The target is an mRNA interferase from Chloroflexota, a member of a class of RNA-cleaving enzymes. The site considered here combines short strands with the loops around them.

Target sequence: MQTSDARKKISQGDVYWIPLEATSGSEPGYTHPHVVIQDNVFNRSRISTVVVCALTTNMKRAKAPGNVLLEAGEANLPRQSVVVVSQVSTVEKTQLGEYIGSLSGQRIDQILAGMQFLQSMTESREISDAEE

Starting nanobody: QVQLVESGGGLVQAGGSLRLSCGASGTGFTIGTMGWYRQASGKQRELVASIDRAGDTDYADSVKGRFTISRDNAKNTVYLQMNSLKPEDTAVYYCKAEAYEDYRPNEYWGQGTQVTVSS

Predicted structure:
């Protein structure tokens, strides 16, 4: 029996299978990978939830501003995948499915930058309209 | 295509030990949960032990404390250490793996390896 790293639980950049869409669909569920984007300060706290960002195999989504294209094998993913920075959700830690692997720090930085880009465009427009 | 190959079965006296191995080979997949099931003659196949990619395990009550499942993710191999074997452990032991060739898991089974425990 090997000793696991007891302090290693859920970390920013970890990728998990989450069957969120299966709960609503009439088809046999896809299980969708999501990357944990929540900072480790919160991941290792008593907070019961994590913030995740969805991945997809729909390569057309790679062209959307801010999205990040991942190659097959990254984070142990079986297929080329796109991180969809607009598909952010909060899930219970207990809802995370099977751990897949972890993204590099560079990829985490790209994802966060893409999210910031999308928020700044949307937020700036809304603030401009509202401040009259 | 995923292929599962079991090894390590055989004949052993009660109280003895065996170590089963099961390797997953092939291309274009990621292996998730792996496990061992067994089927005694005339009985239904039952879970013995399973282990996910993070190392979390599950055991049948009848084998807790005697059997230990482990895995080597780099080799896509699962092991079952069987100690304190009893005649009722006699069965064909099957390796099972969930594999992801896309975003859907598929279930794969080995051909089985015979374990016989003599009294």
């Amino acid at each position: 029996m090997q000793t696991s790293d007891a302090r290693k639980k859920i970390s920013q950049g970890d990728v998990y299978w989450i069957p969120l869409e299966a709960t609503s669909g009439s088809e046999p569920g896809y299980t969708h990978p999501h990357v944990v984007i929540q900072d480790n300060v919160f991941n290792r706290s008593r907070i019961s939830t994590v913030v995740v960002c969805a991945l997809t195999t729909n390569m057309k989504r790679a062209k959307a501003p801010g999205n990040v294209l991942l190659e097959a094998g990254e984070a142990n993913l079986p297929r080329q995948s796109v991180v969809v920075v607009s598909q952010v959700s909060t899930v219970e830690k207990t809802q995370l499915g099977e751990y897949i692997g972890s993204l590099s720090g560079q990829r985490i930085d790209q994802i966060l930058a893409g999210m910031q880009f999308l928020q700044s465009m949307t937020e700036s427009r809304e603030i401009s309209d509202a401040e009259e | 295509q995923v292929q599962l190959v079991e090894s390590g079965g055989g004949l052993v006296q009660a109280g003895g030990s065996l170590r089963l191995s099961c390797g997953a080979s092939g291309t274009g997949f990621t292996i998730g949960t792996m496990g061992w099931y067994r089927q005694a003659s005339g009985k239904q196949r039952e879970l013995v032990a399973s282990i996910d990619r993070a190392g979390d395990t599950d055991y049948a009550d009848s084998v807790k404390g005697r059997f230990t499942i482990s895995r080597d993710n780099a080799k896509n191999t699962v092991y079952l250490q069987m100690n304190s074997l009893k005649p009722e452990d006699t069965a064909v032991y099957y390796c099972k793996a969930e594999a992801y060739e896309d975003y859907r898991p598929n279930e794969y089974w080995g051909q089985g390896t015979q374990v016989t425990v003599s009294s």

Numbering is sequential along each chain, without an antibody numbering scheme. All structures and effects on binding are computed rather than measured.

At the outset, the binder's T30 and T33 (CDR1) hydrogen-bond to target N76 and E98, respectively. CDR2 meets target Y99 and I100, while CDR3 lies against target W17, Y30 and neighbouring residues.

## Mutant 1

T30I+T33I likely disfavors complex formation. Both CDR1 threonines lose the hydroxyl groups available for hydrogen bonding to target N76 and E98. The mutant cannot be placed reliably on the target, and the two effects cannot be separated.

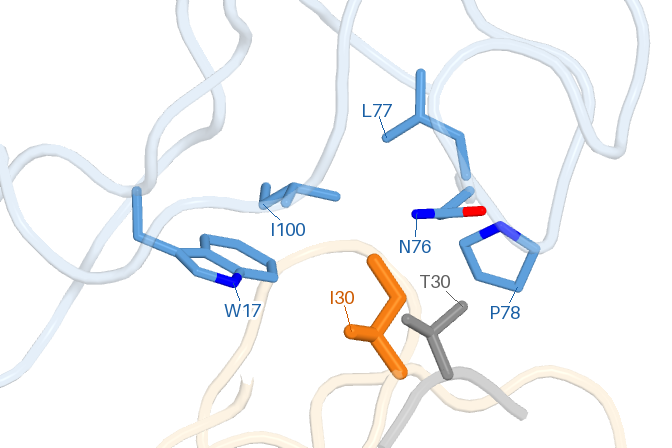
T30I near target W17, N76 and I100, with the old side chain gray, the new one orange and target residues blue. Throughout, dashed lines are the polar contacts of just the one model drawn; only those that persist from model to model count as bonds in the text.

## Mutant 2

A54I+Y103R is predicted to make the nanobody bind worse. A54 (CDR2) rests against target Y99, and Y103 (CDR3) against target W17, P33, T56 and T57. No dependable binding mode emerges. Added bulk at 54 or a charge replacing the ring at 103 could be responsible.

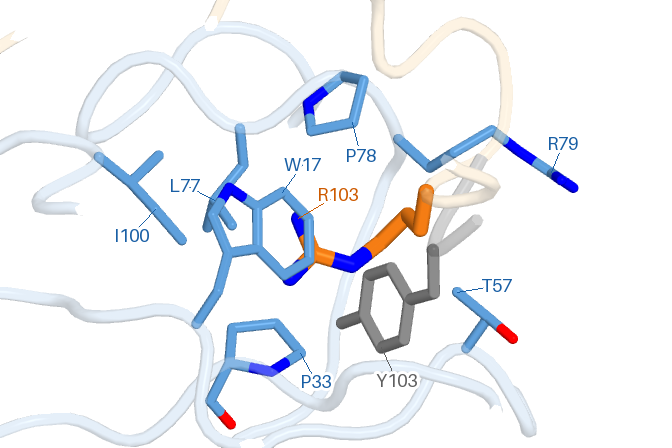
Y103R, laid onto the earlier design's pose, near target W17, P33 and T57.

## Mutant 3

The T30I+E98R variant is predicted to bind more tightly than the starting design. I30 trades threonine's contact with target N76 for a hydrophobic patch of target W17, L77, P78 and I100. In CDR3, the binder's E98 faces the target's own E98, and arginine turns this like-charge pairing into a salt bridge. Binder Y100 also gains contact with that glutamate, although Y103 leaves target T56 and T57.

Either replacement may contribute, and both are carried forward. In hindsight, T33I becomes the likelier problem in mutant 1.

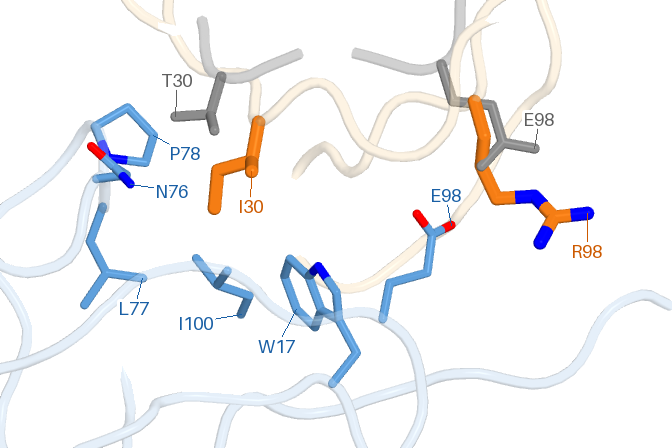
T30I+E98R with target W17, L77, P78, E98 and I100.

## Mutant 4

With R104I, the binder likely ranks below the best design so far. R104 (CDR3) lies against target Y30 and hydrogen-bonds to it. Isoleucine's side chain cannot form that bond, which may matter here, though the mutant's placement is too uncertain to tell.

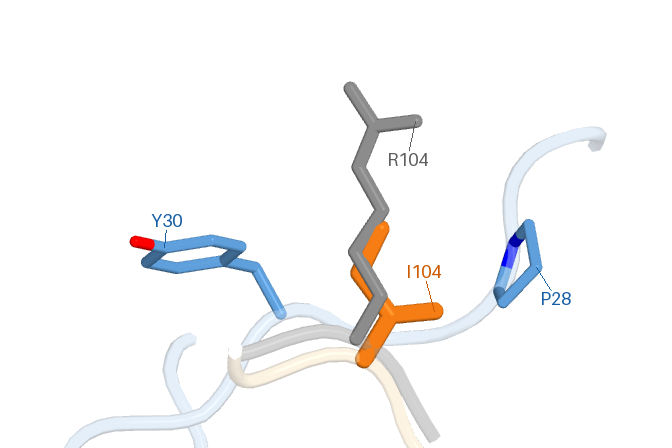
R104I beside target P28 and Y30.

## Mutant 5

F29Y+I30D appears detrimental to predicted binding. In CDR1, F29 only grazes target P78, and tyrosine makes no lasting contact. D30 keeps P78 and forms a salt bridge with target R79, but abandons W17, L77 and I100. The binder shifts: its D102 loses a salt bridge to R79, and its R53 switches backbone partners from target I100 to N76. The new charge pair seems poor compensation for the hydrophobic contact.

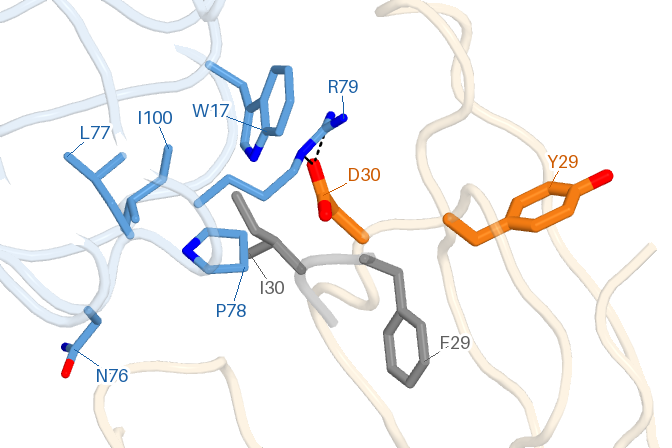
F29Y+I30D with target W17, P78, R79 and I100.

## Mutant 6

I30F+Y103L is expected to disfavor complex formation, and yields no reliable arrangement of the chains. Phenylalanine may crowd the patch that I30 occupies, or leucine may cover target W17, H32 and P33 less well than the flat ring of Y103.

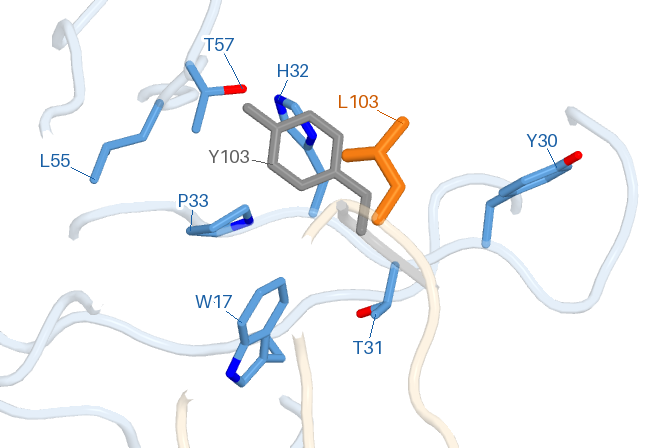
Y103L near target W17, H32 and P33.

## Mutant 7

R53I makes the nanobody a worse binder in the prediction. R53 (CDR2) lies along target I100 and hydrogen-bonds to its backbone. Isoleucine touches target N76, Y99 and I100 but loses the bond, suggesting that a donor is worth more here than extra nonpolar contact.

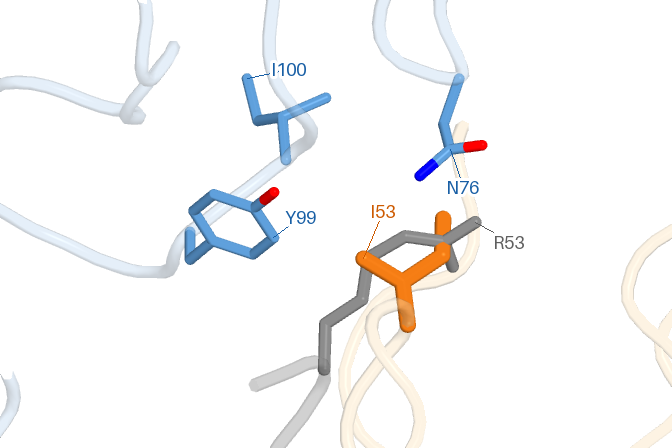
R53I with target N76, Y99 and I100.

## Mutant 8

The T33M+R53Y variant is modelled as binding less tightly than the best design so far, with its position unresolved. Methionine lacks the hydroxyl that T33 offers target E98, and tyrosine may not reproduce arginine's bond to the target I100 backbone. Either loss is a plausible cause.

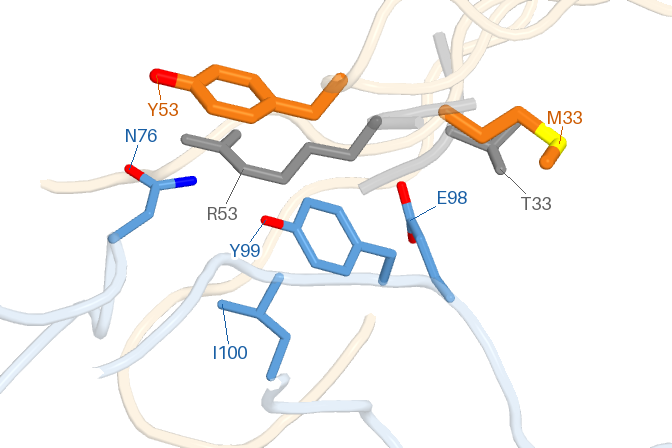
T33M+R53Y near target N76, E98, Y99 and I100.

## Mutant 9

With I30V+Y103L, the binder likely ranks far below the best design so far. No credible complex is obtained. Valine has less reach into the patch around target L77 and I100, and leucine again removes the ring beside target W17. Sharing Y103L with mutant 6 makes that replacement suspect without isolating it.

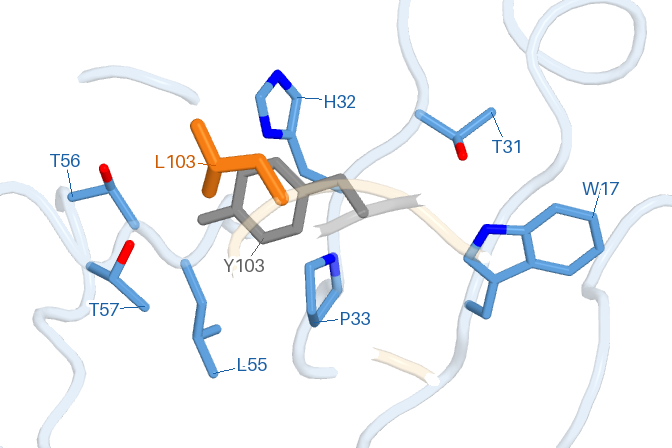
Y103L near target W17, T31, H32 and P33.

## Mutant 10

R98P+Y100F appears strongly detrimental to predicted binding. Binder R98 forms a salt bridge with target E98, while binder Y100 hydrogen-bonds to it and contacts target W17 and T31. The replacements remove both polar groups, and proline may also distort CDR3, but the mutant's binding mode remains undetermined.

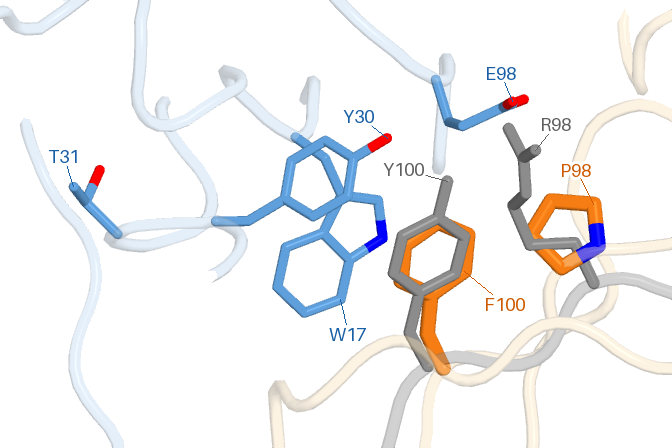
R98P+Y100F near target W17, T31 and E98.

## Mutant 11

F29V+Y103R likely disfavors complex formation by a wide margin, and gives no trustworthy placement. Arginine again puts a charge against target W17, H32 and P33. F29 has little target contact, but shrinking it could alter the shape of CDR1.

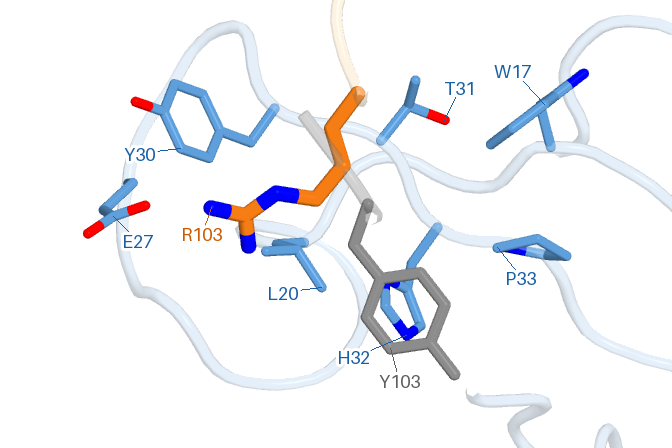
Y103R near target W17, Y30, H32 and P33.

## Mutant 12

Y103W is predicted to make the nanobody bind better. Tryptophan retains tyrosine's contacts with target W17, H32 and P33 and the backbone-to-backbone hydrogen bond with target T31, while also reaching target Y30, T56 and T57. The larger ring seems to fill this surface more completely, consistent with the poorer predictions for pairs containing leucine or arginine here. Y103W is carried forward.

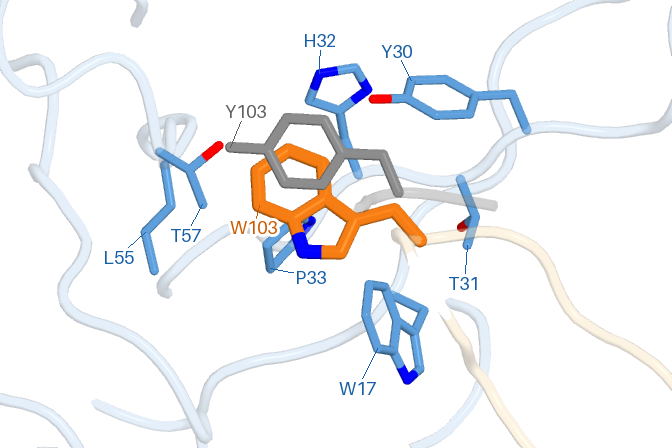
Y103W with target W17, Y30, H32, P33 and T57.

## Mutant 13

The R104V variant is expected to bind about as tightly as the best design so far, and is not adopted. With W103 present, arginine simply rests against target Y30, as does valine. The hydrogen bond at stake in mutant 4 is already absent, which may explain the different outcome.

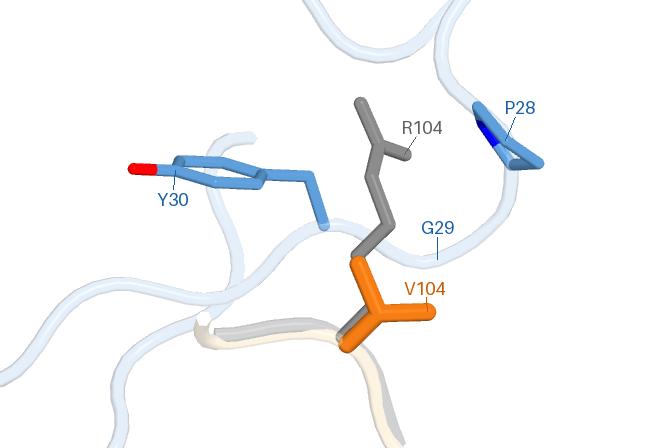
R104V beside target P28, G29 and Y30.

## Mutant 14

With Y100H+D102R, the binder likely ranks well below the best design so far. H100 touches and hydrogen-bonds to target W17 but loses tyrosine's contacts with target T31 and E98. Position 102 (CDR3) remains peripheral, no longer brushing target R79, and W103 loses target Y30. Histidine may be too short to reach E98, and R102 might be repelled by R79.

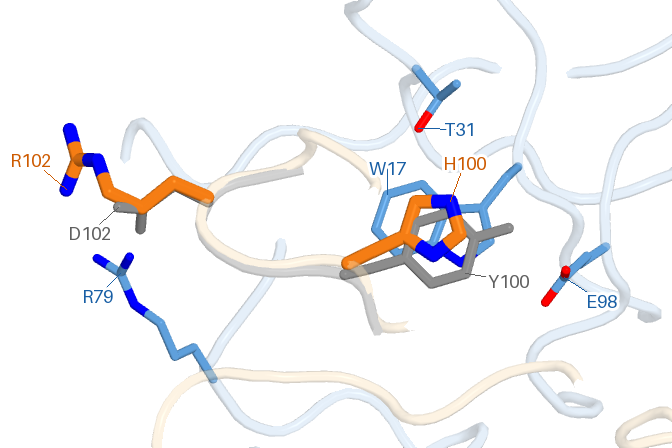
Y100H+D102R with target W17, T31, R79 and E98.

## Mutant 15

I31M+D52N appears beneficial to predicted binding, and both replacements are kept. Position 31 (CDR1) has no persistent target contact before or after. D52 (CDR2) skims target E98, whereas asparagine makes no stable contact.

The gains lie elsewhere in CDR2: A54 meets target K8, and D56 contacts target R7 and hydrogen-bonds to the K8 backbone. Removing a negative charge near target E98 may let the loop settle, but the contacts do not establish which replacement is responsible.

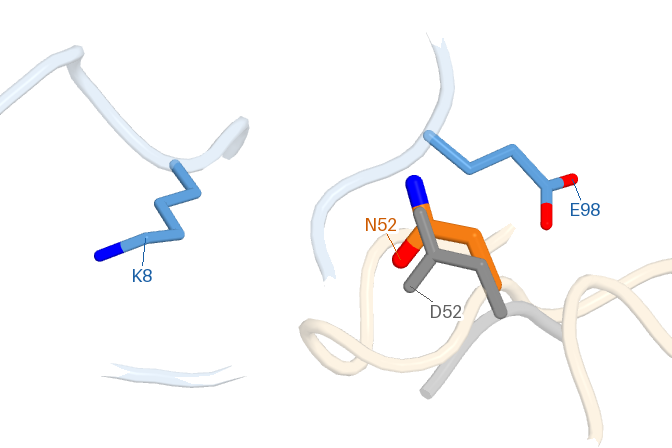
D52N near target K8 and E98.

## Mutant 16

Y59E+Y100M is predicted to disfavor complex formation strongly, leaving the binder's position uncertain. Y59 (CDR2) loses the ring that rests on target Q2. Methionine at 100 offers neither tyrosine's ring for target W17 nor its hydroxyl for target E98, and either replacement could account for the decline.

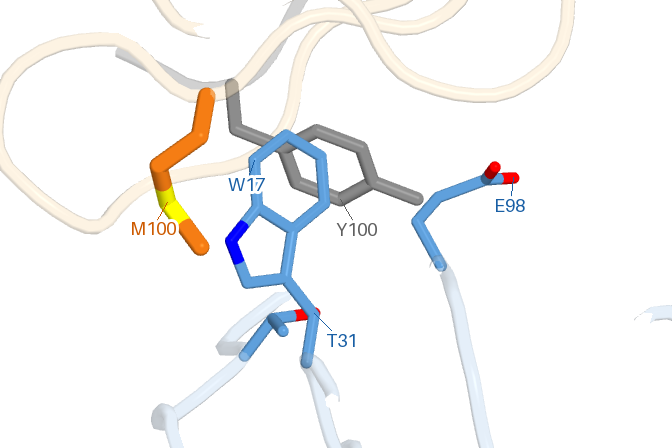
Y100M near target W17, T31 and E98.

## Mutant 17

I30Y+Y59F is computed to make the nanobody bind far worse. The new tyrosine at 30 keeps target W17 and I100 and hydrogen-bonds to the backbone of target Y99 and I100, but leaves L77 and P78. F59 loses target Q2. The binder shifts, and its R53 parts from target N76 and I100. The bulky ring at 30 may displace R53, though Y59F could contribute.

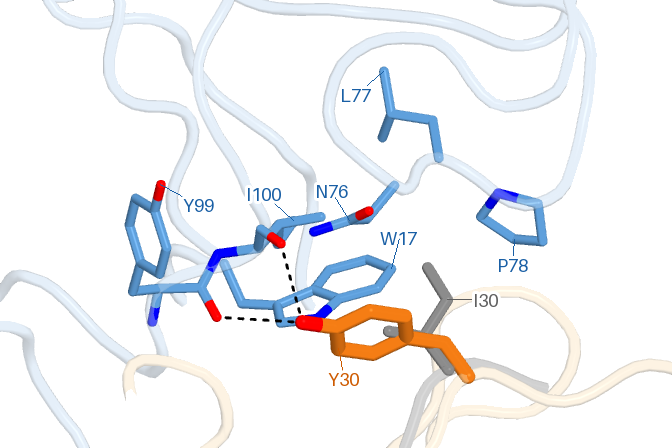
I30Y with target W17, L77, P78, Y99 and I100.

## What the predictions favor

The best design overall is mutant 15, which carries T30I+I31M+D52N+E98R+Y103W. It is predicted to bind far better than the starting nanobody, and its interface is modelled with confidence.

Final sequence: QVQLVESGGGLVQAGGSLRLSCGASGTGFIMGTMGWYRQASGKQRELVASINRAGDTDYADSVKGRFTISRDNAKNTVYLQMNSLKPEDTAVYYCKARAYEDWRPNEYWGQGTQVTVSS

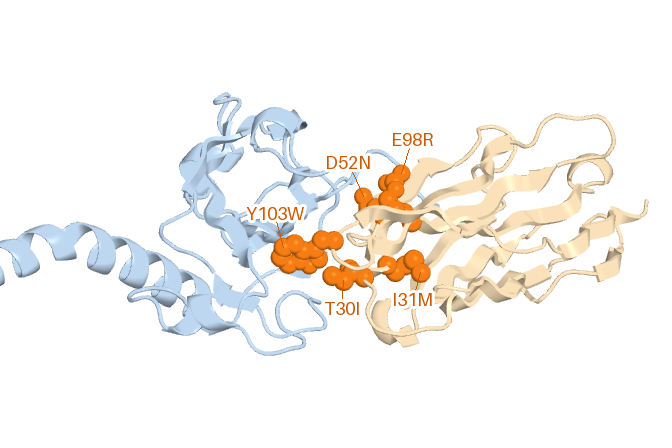
The final complex, with the target pale blue, the binder pale orange and side chains that differ from the start as orange spheres.

The predictions favor a binder that covers the surface around target W17 from two loops: isoleucine at 30 reaching target L77, P78 and I100, and a large aromatic residue at 103, preferably tryptophan. They also favor surrounding target E98 with complementary partners, namely arginine at binder position 98 and the hydroxyls of T33 and Y100.

In CDR2, R53 supplies a hydrogen bond to the target I100 backbone, while A54, D56 and Y59 meet the target's N-terminal segment. R104 contacts target Y30 and, in the final model, forms a salt bridge with target E27, although valine is tolerated there alongside W103.

The predictions argue against acidic side chains near target E98, the loss of its hydrogen-bond partners, isoleucine at 53, charged or aromatic residues at 30, and non-aromatic residues at 103. Most of these preferences come from paired replacements, so those isolated by Y103W and R53I are the best supported.